Side-chain replacements in a nanobody against 30S ribosomal protein S23

A methionine on a short loop is the landmark of this site on the target, 30S ribosomal protein S23. The rest is mostly helical, mixing leucines with lysines and arginines. All structures and changes in binding described here are computed, not measured.

Target sequence: MRRKHHDLRLWQESMILVREIYEATEKFPRDEVYSLTNQMRRAAISVPSNIAEGAGRMGPKEFLQFLSIARGSLSELDTQIILAKDLGYLNDTRNIQNRIERIFSLFGGLMNSLKGKVAN

Starting nanobody: ELQLVESGGGLVQAGGSLTVSCAASGDISSAFSLGWSRQAPGKERELVAEISFFGSINYADTVKGRFTISRDNAKNTLYLQMNSLKPEDTAMYYCAATLFTEEDGLEEHWGQGTQVTVSG

Folding the sequences together gives this model.
Amino acid sequence: MRRKHHDLRLWQESMILVREIYEATEKFPRDEVYSLTNQMRRAAISVPSNIAEGAGRMGPKEFLQFLSIARGSLSELDTQIILAKDLGYLNDTRNIQNRIERIFSLFGGLMNSLKGKVAN
Amino acid sequence: ELQLVESGGGLVQAGGSLTVSCAASGDISSAFSLGWSRQAPGKERELVAEISFFGSINYADTVKGRFTISRDNAKNTLYLQMNSLKPEDTAMYYCAATLFTEEDGLEEHWGQGTQVTVSG
Repeated sequence: MRRKHHDLRLWQESMILVREIYEATEKFPRDEVYSLTNQMRRAAISVPSNIAEGAGRMGPKEFLQFLSIARGSLSELDTQIILAKDLGYLNDTRNIQNRIERIFSLFGGLMNSLKGKVAN
Repeated sequence: ELQLVESGGGLVQAGGSLTVSCAASGDISSAFSLGWSRQAPGKERELVAEISFFGSINYADTVKGRFTISRDNAKNTLYLQMNSLKPEDTAMYYCAATLFTEEDGLEEHWGQGTQVTVSG
């Protein structure tokens, strides 16, 4: 069953990011299973989860609140990507970094549009 | 490009009823908003009724209790049932859809309008 937020580019890109993070972390050392691997996967999942929750709320104010939380999780994940690269767990992060930048841009566009609707 | 085509306008006696329809050429089920606006000669276009992405429905004070907006997603069609019509309701009635863009911005689409004339 298709939900209304499934048509948002932001949600679609965020879902792809989750897959990419699961793939990227698959080769991490087993010592990280309950540490960096778990943290990165949780941050990644939180992005589309909060987008979906906000879209299910009653209006643009609530949507903006959940979008802000989702963007914070994306920022956390961005930092964790840098950390994983510094630790030698990731070599080529260009694809994931480009997706993160696109998702940040989509957050900007959607949130600015919604702020216009709330102010009126 | 999304096309919106209004129909069902015409001449009706004061106190009468009329339904106007808006057929969309594409999927409008996830629109940020769907609505009807009207413009009488020499006046500015005003919002009449609106269905939001979040499911809420809003009416202009001048039509509350007399007009009902509804939609049929399977047919990509928006309706405005107008009861207890008054000469002051005489206007060109426009269908509007605000859709999310590829960048999750908002883009308005308007129909060409259908004339409603209330005599008496």

Numbering is sequential along each chain, not by an antibody scheme. The binder initially meets the target through its three binding loops: Ser30 and Phe32 in CDR1, Phe53 and Phe54 in CDR2, and Phe100, Glu102, Asp104 and Leu106 in CDR3. Each trial modifies the best design so far, and only improvements carry forward.

Trial 1. Changing binder phenylalanine 54 to isoleucine and glycine 55 to serine brings a large predicted loss in complex formation. Phe54 lies against target Met58, Gly59, Pro60 and Phe63, while Gly55 has no steady partner. The variant cannot be placed reliably, and either the lost ring or a less flexible loop could be responsible.

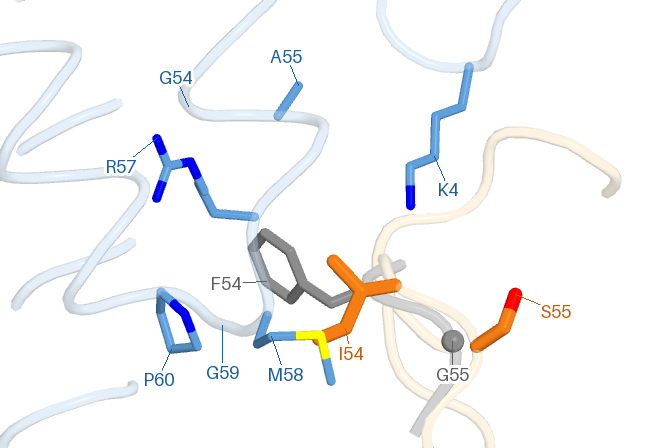
Phenylalanine 54 to isoleucine and glycine 55 to serine, laid onto the earlier pose near target Met58 and Pro60, with old side chains gray, new ones orange and target residues blue. Here and below, any dashes link polar atoms that lie close in one sampled model; the text goes by what most predictions agree on, which may be fewer bonds.

Trial 2. After binder phenylalanine 54 to tyrosine, predicted binding deteriorates sharply, and no dependable pose remains. Tyrosine adds only a hydroxyl, so the patch around target Pro60 and Phe63 may lack room or a partner for it.

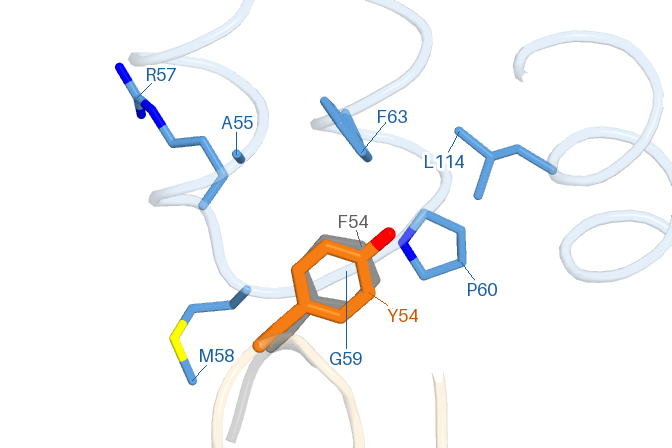
Phenylalanine 54 to tyrosine beside target Met58, Pro60 and Phe63.

Trial 3. For binder serine 30 to tyrosine with glutamate 102 to leucine, the computed verdict is much worse binding. Ser30 hydrogen-bonds to target Asp7, and Glu102 forms a salt bridge with target Arg9. Tyrosine may be too bulky and leucine has no charge, but the variant's uncertain placement leaves the cause open.

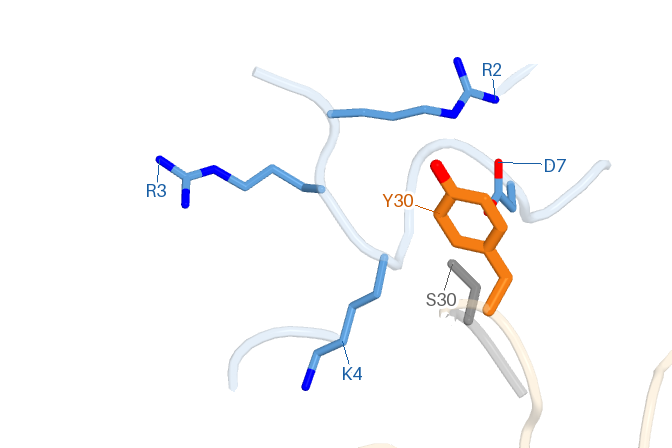
Serine 30 to tyrosine, laid onto the earlier pose near target Lys4 and Asp7.

Trial 4. When binder glutamate 103 to leucine and leucine 106 to tryptophan are applied, binding is expected to weaken greatly. Glu103 only grazes target Leu106 and Gly109, whereas the binder's own Leu106 rests on target Ser113 and Lys117. Tryptophan might crowd that helix, though no trustworthy pose shows this.

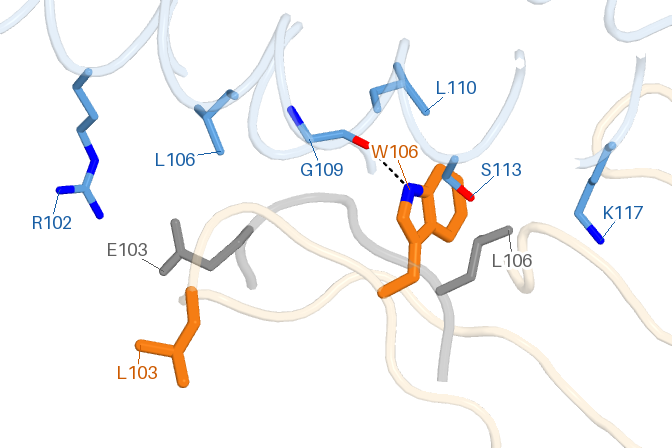
Leucine 106 to tryptophan and glutamate 103 to leucine near target Gly109, Ser113 and Lys117.

Trial 5. Under binder glutamate 102 to alanine, predicted affinity hardly moves. The salt bridge with target Arg9 gives way to a glancing contact. The bridge apparently adds little, as is common when water competes for both charges. The starting design stays the best so far.

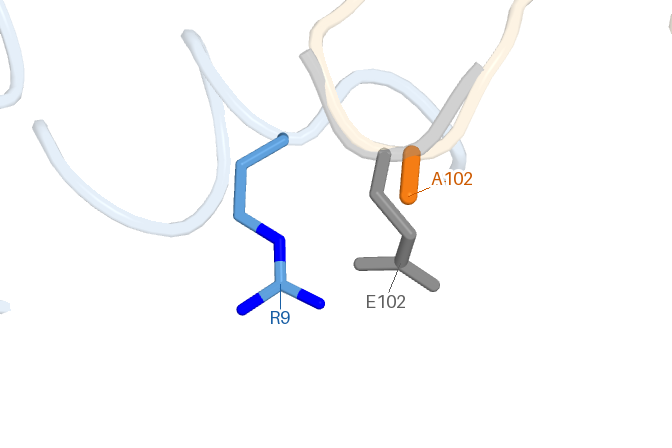
Glutamate 102 to alanine beside target Arg9.

Trial 6. Binder phenylalanine 54 to leucine with aspartate 104 to threonine causes a large modelled loss in complex formation. Asp104 touches target Leu8, Arg9 and Leu110, and hydrogen-bonds to the backbone of target Arg9 and Leu10. Its carboxylate and the Phe54 ring go together, and no reliable pose shows which matters.

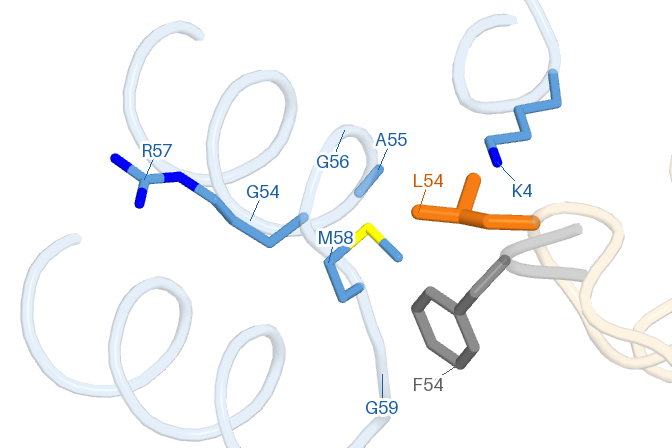
Phenylalanine 54 to leucine, laid onto the earlier pose near target Met58 and Gly59.

Trial 7. After binder phenylalanine 54 to leucine and leucine 106 to isoleucine, predicted binding deteriorates severely. Both stay hydrophobic, yet the binder's position becomes uncertain. Shape may therefore matter, whether a flat ring against target Met58 to Pro60 or leucine's branching against target Ser113 and Lys117.

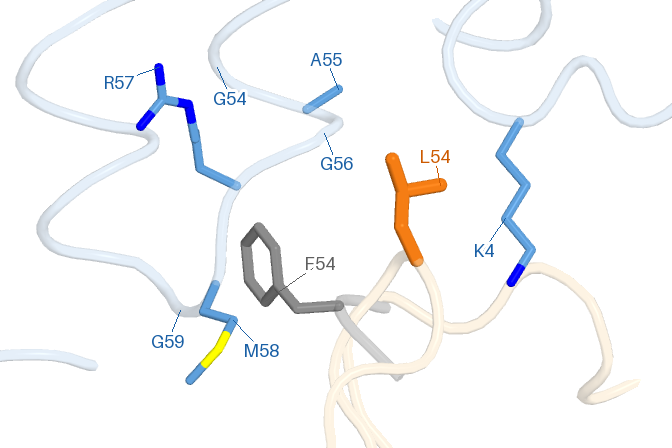
Phenylalanine 54 to leucine beside target Arg57, Met58 and Gly59.

Trial 8. For binder phenylalanine 53 to methionine with leucine 106 to tyrosine, the predicted verdict is far poorer binding. Phe53 sits against target Lys4 and Ala55, its backbone hydrogen-bonding to that lysine. No credible pose emerges; flexible methionine may fit loosely, or tyrosine may crowd target Ser113.

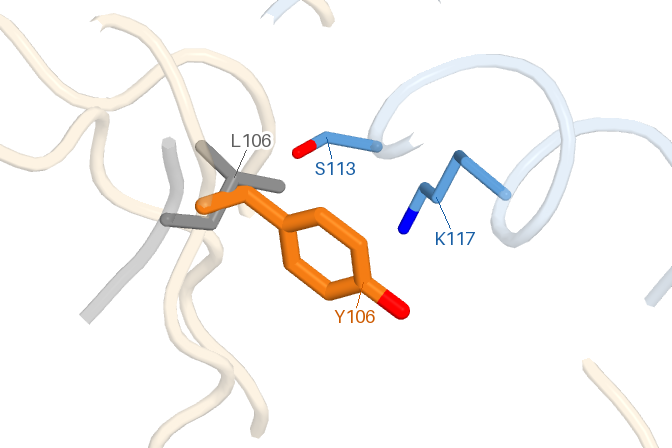
Leucine 106 to tyrosine beside target Ser113 and Lys117.

Trial 9. When binder aspartate 104 to glycine and glutamate 108 to aspartate are applied in CDR3, binding is expected to strengthen. Gly104 trades the aspartate's contacts around target Arg9 for a backbone-to-backbone hydrogen bond with target Leu110. Asp108 forms a salt bridge with target Lys117, where Glu108 has no steady partner. Glycine may let the loop settle closer, but neither replacement can be credited alone. Both carry forward.

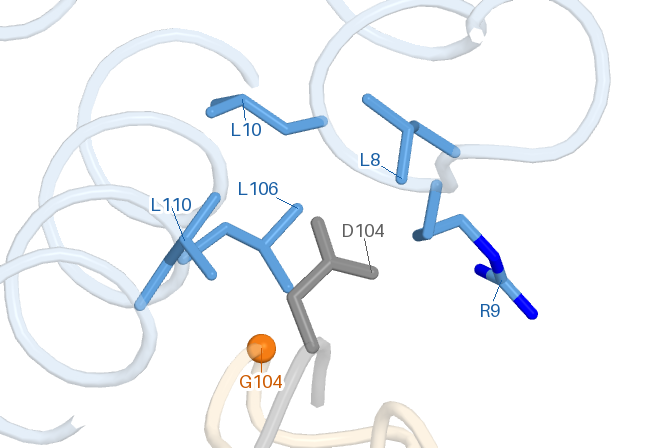
Aspartate 104 to glycine near target Leu8, Arg9 and Leu110.

Trial 10. Under binder phenylalanine 53 to tryptophan, predicted affinity moves upward. Phe53 by now touches target Lys4, Leu8 and Ala55; tryptophan keeps these and reaches target Phe63, probably filling hydrophobic space more fully. Elsewhere, binder Ser30 eases off target Asp7, and binder Arg71 no longer sits close to the like charge of target Lys4. Trp53 is kept.

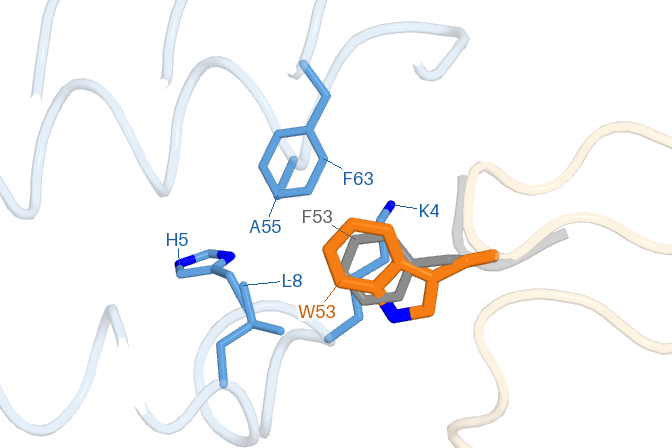
Phenylalanine 53 to tryptophan among target Lys4, Leu8, Ala55 and Phe63.

Trial 11. Binder serine 30 to asparagine with phenylalanine 100 to aspartate brings a large predicted loss in complex formation. Asn30 gains a hydrogen bond to target Asp7. Asp100 bonds to the backbone of target Arg9 but abandons the ring's packing against target Leu8 and Leu110. The binder's Gly104 hydrogen bond and Asp108 salt bridge also vanish, suggesting that a charge beside these leucines unsettles CDR3.

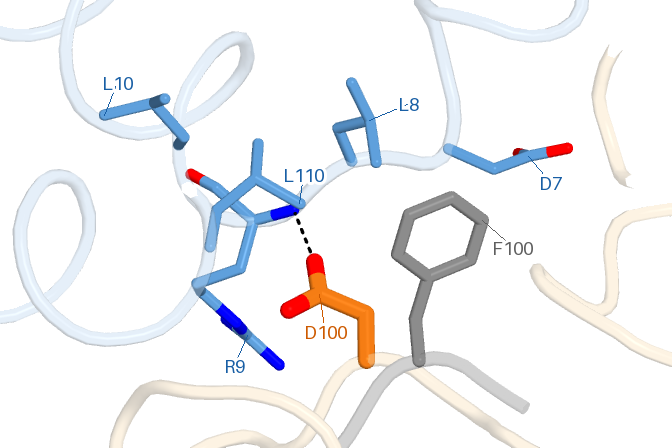
Phenylalanine 100 to aspartate near target Leu8, Arg9 and Leu110.

Trial 12. After binder tryptophan 53 to phenylalanine and isoleucine 57 to threonine, modelled binding deteriorates steeply. The smaller ring keeps target Lys4 and Ala55 but loses Leu8 and Phe63. Position 57, in CDR2, makes no lasting contact either way. Trial 10 points to ring size, although threonine could contribute indirectly.

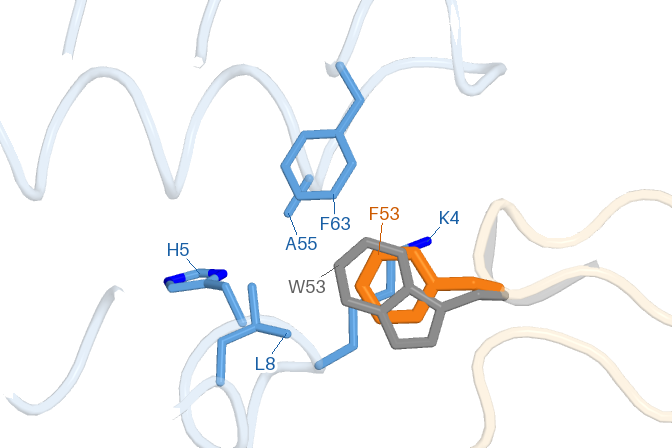
Tryptophan 53 to phenylalanine among target Lys4, Leu8, Ala55 and Phe63.

Trial 13. For binder phenylalanine 32 to isoleucine with leucine 106 to asparagine, the computed verdict is much weaker binding. In the best design so far, Phe32 covers target Leu114, while Leu106 lies along target Leu110, Ser113 and Lys117, its backbone bonding to the serine. The variant has no convincing pose, perhaps because this helix loses hydrophobic cover.

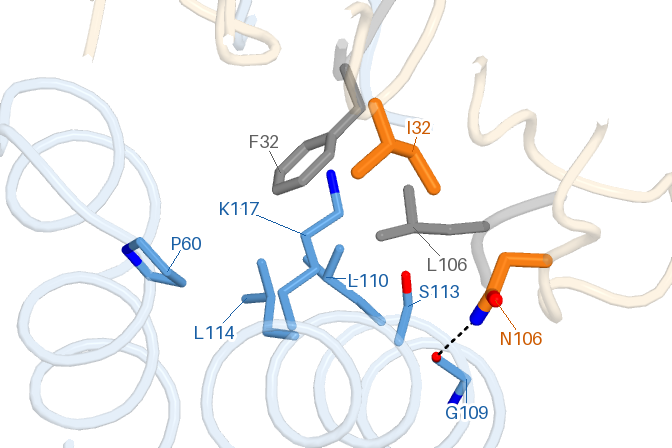
Leucine 106 to asparagine and phenylalanine 32 to isoleucine near target Leu110, Ser113 and Leu114.

Trial 14. When binder serine 30 to asparagine and glutamate 102 to aspartate are applied, binding is expected to strengthen. Ser30 merely brushes target Asp7, whereas Asn30 leans on target Lys4 and hydrogen-bonds to its backbone. Position 102 stays marginal, grazing target Leu106 and now Arg9. Asparagine's reach is a plausible, though not isolated, explanation; it also appears in trial 11, with a different partner and without Phe100. Both replacements carry forward.

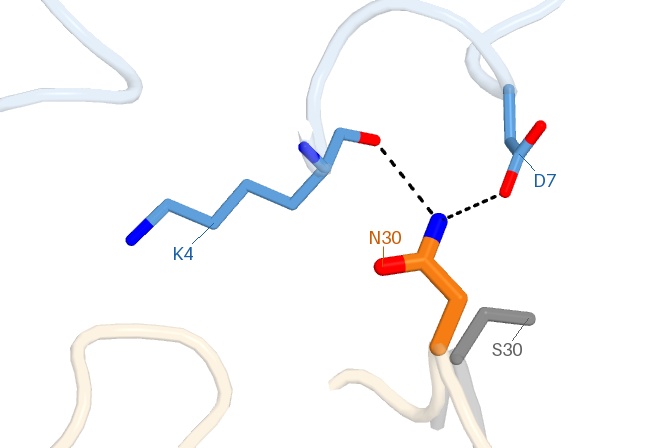
Serine 30 to asparagine beside target Lys4 and Asp7.

Trial 15. Under binder phenylalanine 54 to arginine, predicted affinity moves far downward. Arginine leaves target Met58, Gly59, Pro60 and Phe63 for Gly56 alone, and binder Asn30 loses its bond to target Lys4, though binder Ser29 gains one. A flexible, charged side chain seems ill suited to this largely nonpolar patch.

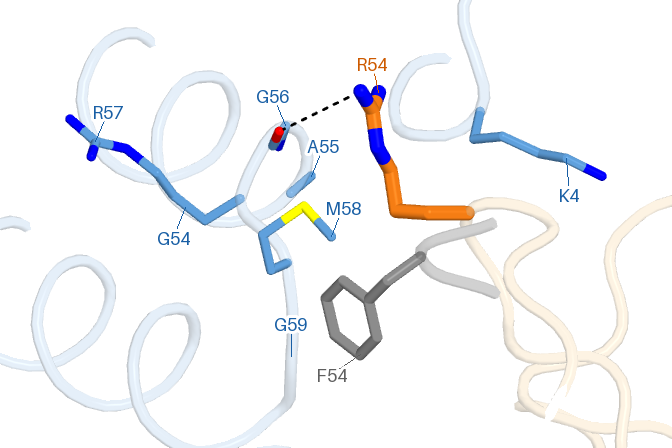
Phenylalanine 54 to arginine near target Gly56, Arg57 and Met58.

Trial 16. Binder asparagine 30 to aspartate with glycine 104 to lysine gives a predicted loss in complex formation. Asp30 loses the bond to target Lys4 and sits near target Asp7, which likely repels it. Lys104 exchanges the backbone bond with target Leu110 for one to Ser113. A new salt bridge between binder Asp102 and target Arg9 apparently fails to compensate.

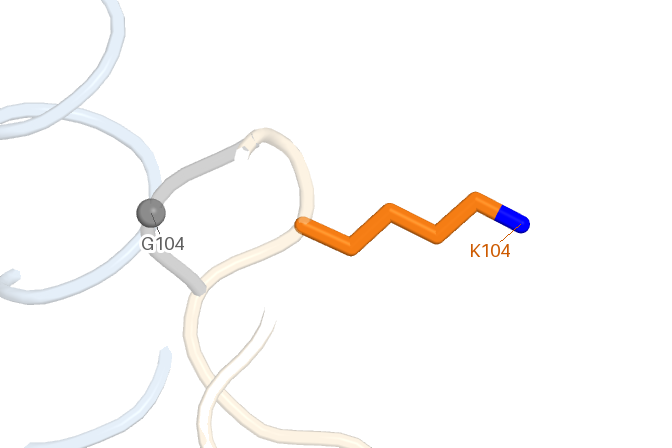
Glycine 104 to lysine, with the old binder laid onto the new pose and no target residue near enough to draw.

The best design overall comes from trial 14, and carries Asn30, Trp53, Asp102, Gly104 and Asp108. It is predicted to bind far better than the start, with a confidently modelled interface.

Final nanobody: ELQLVESGGGLVQAGGSLTVSCAASGDISNAFSLGWSRQAPGKERELVAEISWFGSINYADTVKGRFTISRDNAKNTLYLQMNSLKPEDTAMYYCAATLFTDEGGLEDHWGQGTQVTVSG

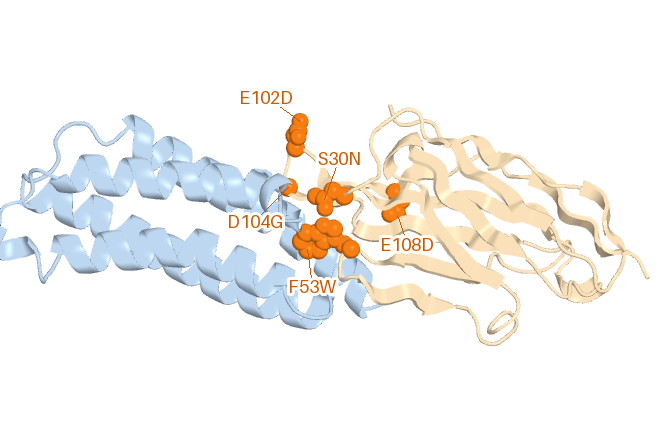
The final complex, with the target pale blue, the binder pale orange and the side chains that differ from the start as orange spheres.

For this target, the predictions favor an aromatic core on the binder: Phe54 against target Met58 to Pro60 and Phe63, Trp53 reaching target Leu8 and Phe63, and Phe100 on target Leu8 and Leu110. Binder Phe32 and Leu106 add hydrophobic cover along the target helix from Leu110 to Lys117. The evidence is most direct at binder positions 53 and 54, where single replacements isolate the effect.

Around that core, the favored binder has Asn30 and Gly104 hydrogen-bonding to the target backbone and Asp108 pairing with target Lys117, while a salt bridge to target Arg9 seems dispensable. The predictions disfavor every tested departure from binder Phe54, even tyrosine. Less certainly, because the replacements come in pairs, they also discourage charge at binder position 100, bulk or negative charge at 30, and exchanging the leucine at 106.